# Fitting a minibinder to a nucleotidyltransferase family protein

The binder covers a mostly helical surface, with hydrophobic patches among polar and charged residues, on a nucleotidyltransferase family protein from *Faecalicoccus pleomorphus*.

Target: MHKNQLTKEQAILCKMISNVLFQTNFDKNQFIDFDKVYECAKKQAVITPAFLNSNEYQIDDLLKNTIFSSLISQADLTARNYSYHAYLHSIMKKHHVEYCVLKGVASAHYYPQPMIRQMGDVDFVIKSEDSNRVETILKKEGFHRLDQNHCCHKVYIKEDMYFEMHFDFPGLPDQKQESTVRDVLSNFFNETQEIKEDGFTYVVPSDFYHGLVMLMHTQKH

Starting 94-residue binder: DDDDDFVFFISILLFFHLFSYEQKAAFFKKLAKRASDKSKEQILKFAEVLEVFAEDDDDDDDDDDDDEFVSDSPIVLALFFKENFPEFEEFFLN

Folding the sequences together gives this model.
């Protein structure tokens, strides 16, 4: 149905990721411009899942070294990101703030190996009425606010990590349809769950609400 | 066949911006038919939300979140795997 919308390298990238995640067939004997596939994977932030099985591919040594460096760099970033999520959890629990991670470790939890997910900022949501109180707490903990005047979030930095605090759900539709989607979201905070991984604890959405929030983000693009 | 469905699923996630809301909603309705009863209603709700946005059109005002969604593309895939193909969970967890 949609096969003609992708470039050759985009289609190959999807087959490589599907081979890793679903064990589907992938013709390793066809000619593949792996430099172009790598650039595509880089732009989509999926180098790790795309190249997890790269030892099985005919890739020149120079590109293999580049891929390996990327994988090592991502593993380090992921480990630090997990520590910052744990730190956030400790602050929120200490001050009895209802919060929920969006993306980050919540998304990585669904991967077969969480370390495969390429990590970025620490994104979390709180109830809108708590926004000013939580900002005061974060500033006392040494967070520095970076942004101004966003209707739905505030951005902070602590050391080398960016934290995005959402005080409303991202991606809601305009006012005519907003109430319909807000009604669907009405139990979001009632259905959050704690997950524990390697001694760290995080509050994440239910499976349904995690997917829904991510889909609401996709409406923008 | 099943291999083509998985490749197509990955392509929807990675290149989500290339597909209309109607195409995305239709895809989730197709996935719901193959889903376990446990997750079927939830996946259909995703399709309903996408149809709401398709009726709204022209939602291009929040540019700050563009790159974040790309990094989260595998989430819908992970949810699909967790709920519909539990045999893969053991291959991926450890």

All structures and outcomes here are computed predictions, not measurements. Each step edits the parent sequence, the best binder so far, and is compared with it.

## 1. What does F15Y+Q42F+E68Y+F81L do?

It is predicted to be tolerated, and the parent sequence stays. In binder helix 1, Y15 keeps target L6, Q10, C14 and Q44 but loses C40. Binder F42 still meets target F208, while positions 68 and 81 make little or no contact.

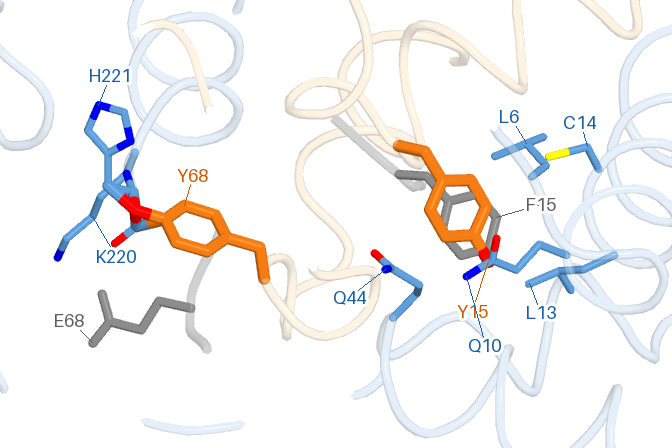
F15Y and E68Y with target Q10, Q44 and H221; old side chains are gray, new ones orange and target residues blue. Only one of the repeated predictions is pictured each time, with dashes for its possible hydrogen bonds; the text goes by what most predictions agree on, which may be fewer bonds.

## 2. How does K45E+F53H+D64E+E83K fare?

It ranks about level and is not kept. In binder helix 3, H53 hydrogen-bonds to the target's G171 backbone but leaves M216 and Q219. Binder K83 gains a salt bridge to target D207. Polar gains may offset lost packing.

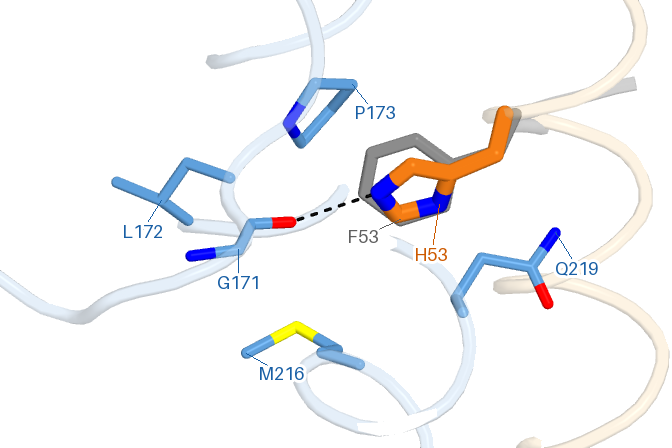
F53H with target G171, P173, M216 and Q219.

## 3. What follows from F53Y+D56E?

Predicted binding is stronger, and this becomes the parent sequence. Binder Y53 hydrogen-bonds to the target's G171 backbone, keeps P173 and M216, and adds L172 and K220. Tyrosine plausibly combines histidine's bond with phenylalanine's packing. Binder E56 may also contribute, reaching target P173 and D174 despite the latter's like charge.

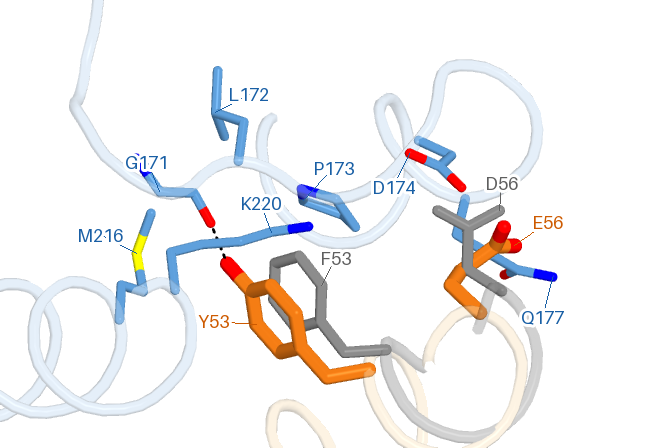
F53Y and D56E with target G171, P173, D174 and M216.

## 4. What does F28R+L50G change?

Predicted affinity decreases sharply, and no reliable pose emerges. Binder L50 rests on target L215 and Q219 in the parent sequence, while binder F28 grazes L215. Glycine removes that packing and may loosen helix 3, though the new arginine could also matter.

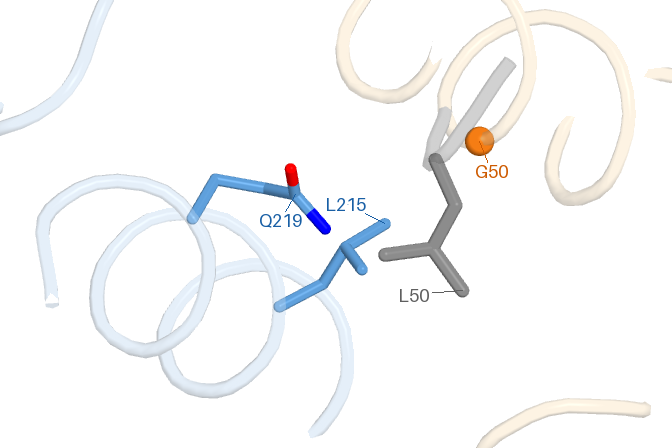
L50G with target L215 and Q219.

## 5. How does V7E+L50F+V76I+E83Q compare?

It ranks far lower, with its placement uncertain. In helix 4, binder V76 normally sits against target S107, H210 and M214. Isoleucine might crowd that site, but no edit can be singled out.

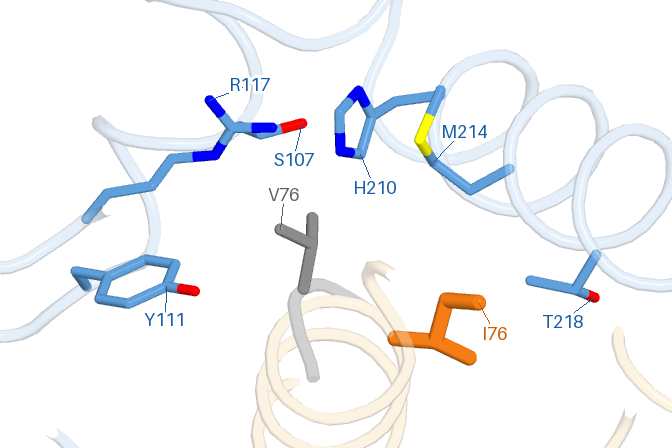
V76I laid onto the parent sequence's pose, with target S107, H210 and M214.

## 6. What happens with D72I+N84M?

The pair is predicted to weaken binding. In helix 4, binder D72 hydrogen-bonds to target Y111 and forms a salt bridge with R117. Isoleucine can do neither, a likely cost, and meets target M214 in a shifted pose. Binder position 84 stays against target D207.

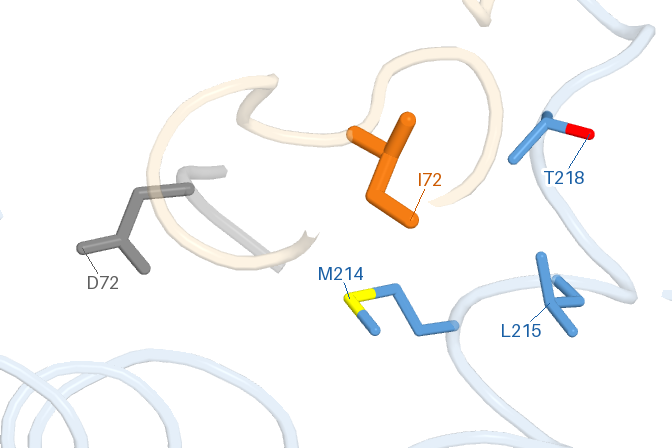
D72I with target M214, L215 and T218, the old binder laid onto the new pose.

## 7. Where does F80Y+F88R rank?

About even, so the parent sequence stands. Binder Y80 keeps target D207 but loses Y110, F208 and G211, and binder position 88 lets go of target F22. The contacts do not explain why these losses cost so little.

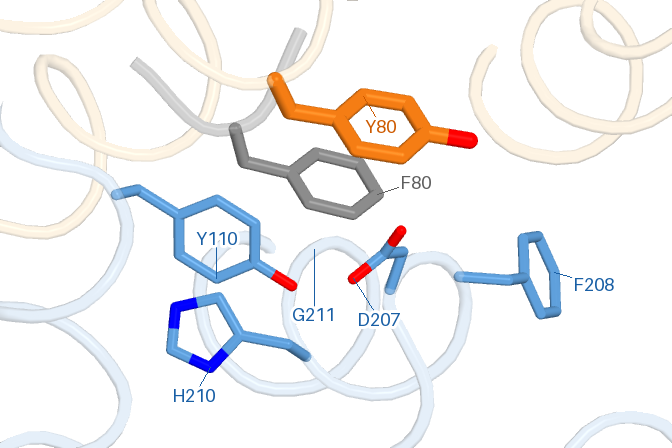
F80Y with target Y110, D207 and F208.

## 8. What does F28Y+E55D+D57N+I75E do?

It is predicted to be very damaging, leaving no dependable pose. Binder I75 lies against target I17, V46 and Y111, where burying a charge would probably be costly. The other edited positions have little target contact, but their effects are not separated.

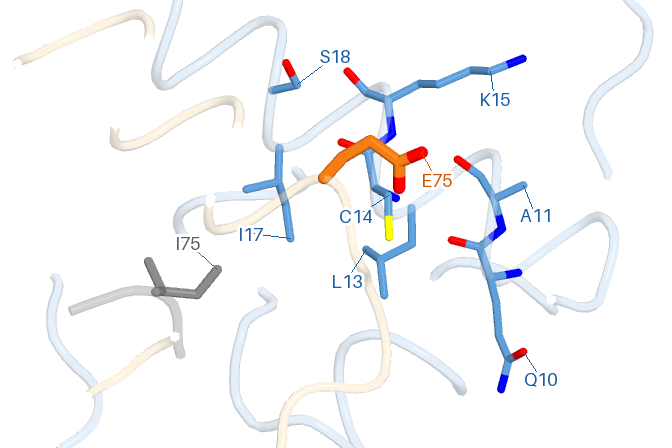
I75E laid onto the parent sequence's pose, with target L13, C14 and I17.

## 9. What comes of Y21D+F46W+V49S+D72Y?

Predicted binding is much weaker, and the binder cannot be placed confidently. Binder F46 and V49 both cover target L212 in the parent sequence, so enlarging one and shrinking the other may spoil the fit. Binder position 72 also loses the charge that pairs with target R117.

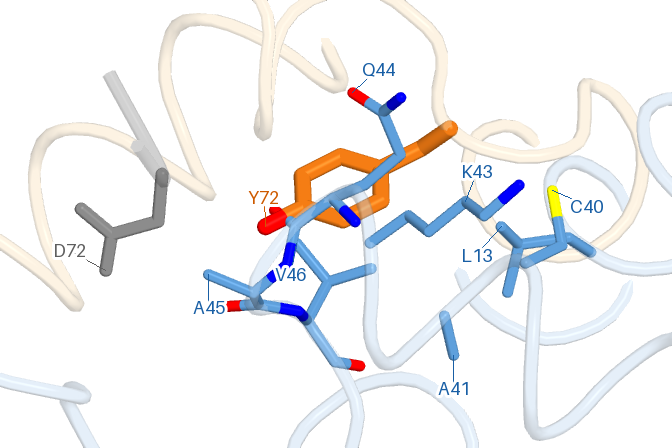
D72Y laid onto the parent sequence's pose, with target K43, Q44 and V46.

## 10. How does F16M+L50F fare?

It ranks lower. Binder M16 keeps target T218 and Q219 but loses H221, while binder F50 meets target L215 and Q219 as leucine does. Either the missing ring at 16 or extra bulk at 50 could be responsible.

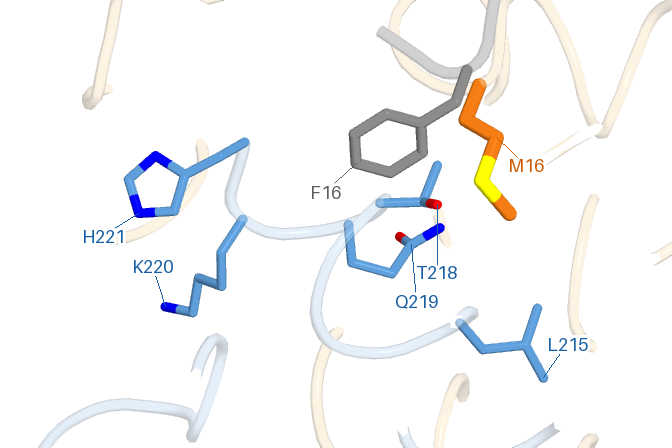
F16M with target T218, Q219 and H221.

## 11. What does D72W+F88W change?

Predicted affinity decreases, and the pose is uncertain. Tryptophan cannot reproduce the salt bridge from binder D72 to target R117, which may explain the drop. The other edit enlarges a ring that lies against target F22.

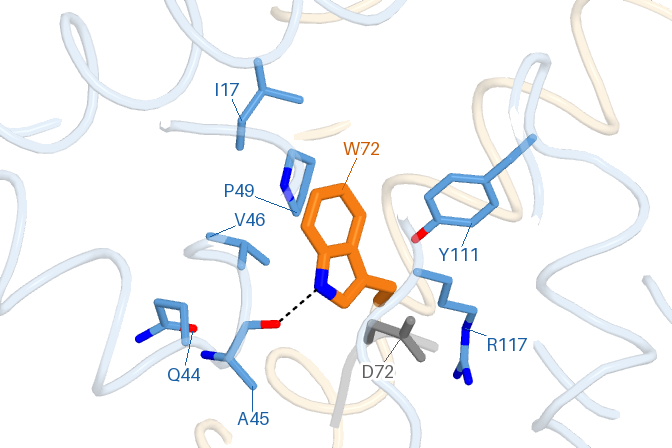
D72W with target V46, Y111 and R117.

## 12. What follows from F15V+F16T+K24Q+Y53R?

These edits are predicted to weaken binding greatly, with no trustworthy pose. They remove binder rings that cover target C14, T218 and P173, and replace binder K24, a hydrogen-bond partner of target Q219. Lost aromatic packing is a plausible cause.

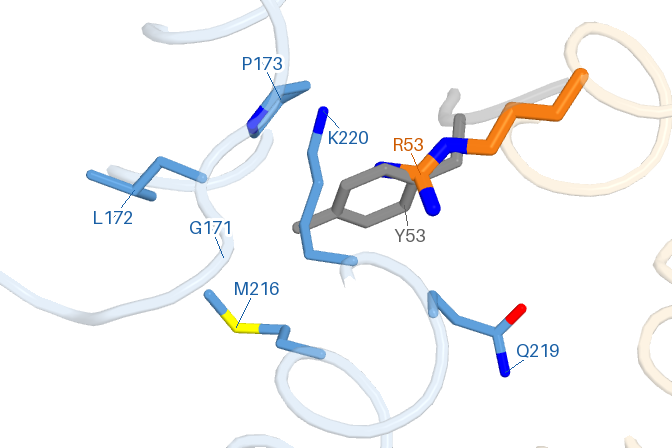
Y53R laid onto the parent sequence's pose, with target G171, P173 and M216.

## 13. How does D72Q+A78I compare?

Predicted binding is weaker, although binder I78 settles against target F22. Binder Q72 loses target Y111 and R117 and only brushes H217. Glutamine is polar but neutral and longer, suggesting that aspartate's charge or reach matters.

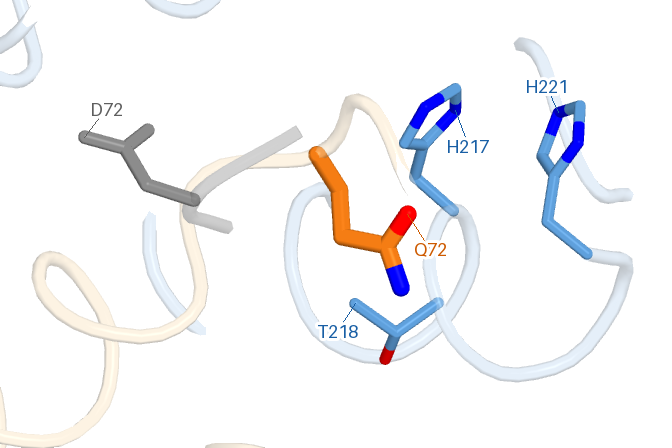
D72Q with target H217, T218 and H221, the old binder laid onto the new pose.

## 14. What happens with V52A+E68L+V70I+F80Y?

Predicted affinity increases greatly, giving a new parent sequence. The pose shifts: in the binder's loop, L68 makes a backbone hydrogen bond to target Q44, and I70 trades target A45 for Q10, L13 and C14. Binder Y80 bonds to the target's D207 backbone, while the smaller binder A52 keeps only target Q177.

F80Y brings no net gain alongside F88R in step 7, so any benefit from it seems to depend on context.

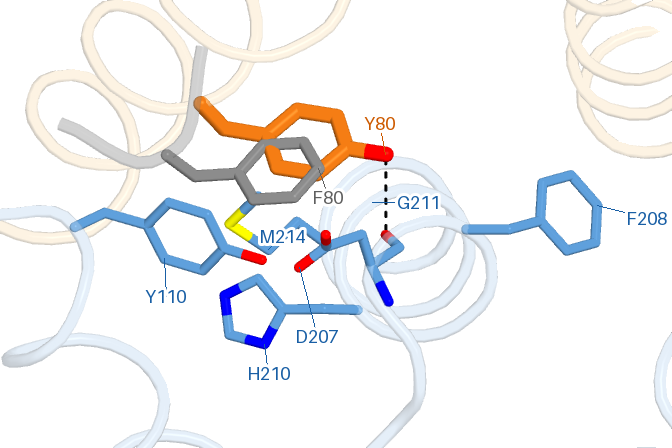
F80Y with target Y110, D207, G211 and M214.

## 15. Where does V49R+L68Q rank?

Far lower, without a convincing pose. Binder V49 nestles among target V181, V184 and L212, a hydrophobic site probably ill suited to a long, charged arginine. Binder L68 bonds through backbone, which glutamine could in principle preserve.

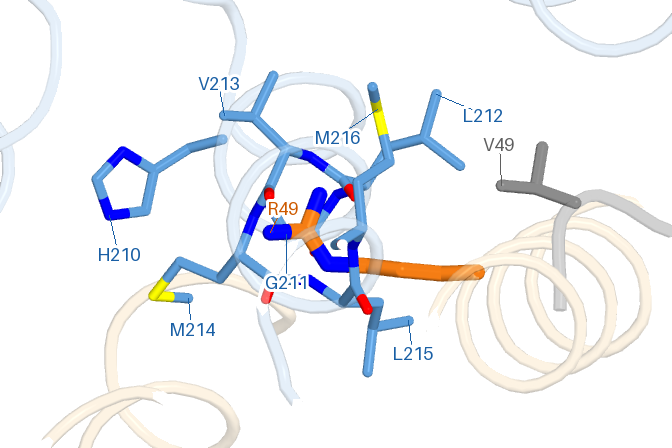
V49R laid onto the parent sequence's pose, with target L212, L215 and M216.

## 16. What does D5E+F9L+Y21N+D64P do?

It is predicted to be advantageous and is kept. Binder E5 stays on target F22, and the smaller binder L9 retains target S18 and F22. Binder N21 hydrogen-bonds to target Q219. Binder P64 has no lasting contact but may stiffen its loop. Elsewhere, binder I70 and S73 gain hydrogen bonds to target Q44 and H217, respectively, so the benefit may be indirect.

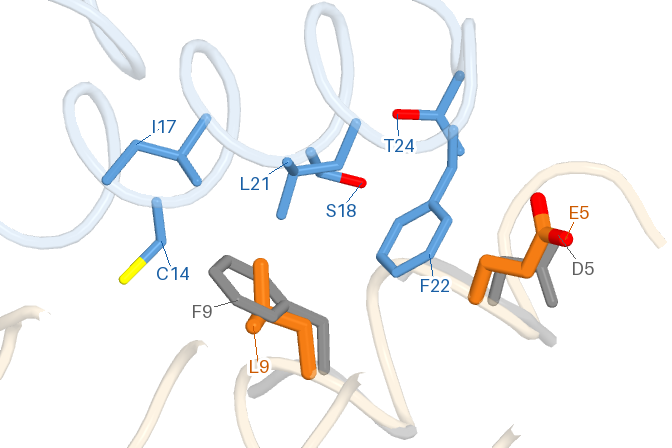
F9L and D5E with target C14, S18 and F22.

## The resulting design

The best design carries the edits from steps 3, 14 and 16. It ranks far higher than the start and has a confident predicted interface.

Final binder: DDDDEFVFLISILLFFHLFSNEQKAAFFKKLAKRASDKSKEQILKFAEVLEAYAEEDDDDDDDPDDDLFISDSPIVLALYFKENFPEFEEFFLN

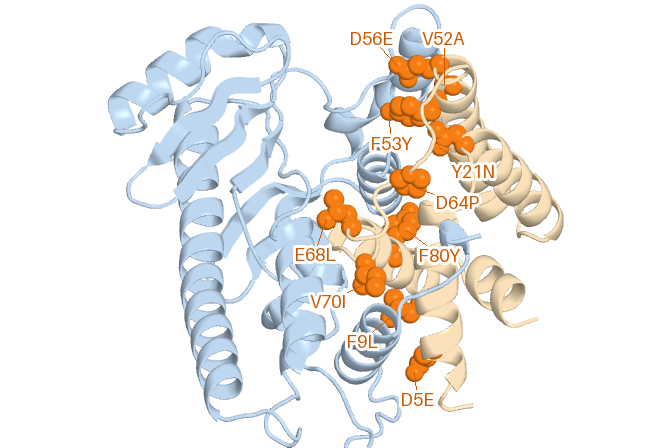
The final complex, with the target pale blue, the binder pale orange and side chains that differ from the start as orange spheres.

## What this target wants

Because edits always come in groups, individual preferences are inferences. On binder helix 3, the predictions favor hydrophobic F46, V49 and L50 against the target patch around F208, L212 and L215. Tyrosine suits binder position 53, where it both packs and bonds to the target's G171 backbone.

On helix 4, they favor aspartate at 72 for target Y111 and R117, aliphatic side chains at 75, 76 and 79 around target Y111, and, in the final pose, tyrosine at 80. The binder's loop supplies backbone bonds to target Q44 and a hydrophobic I70, while helix 1 covers target C14 and F22 with nonpolar side chains.

The predictions argue against charge at binder positions 49 and 75, glycine or phenylalanine at 50, and stripping the rings from 15, 16 and 53 together. Every variant that replaces binder D72 ranks lower.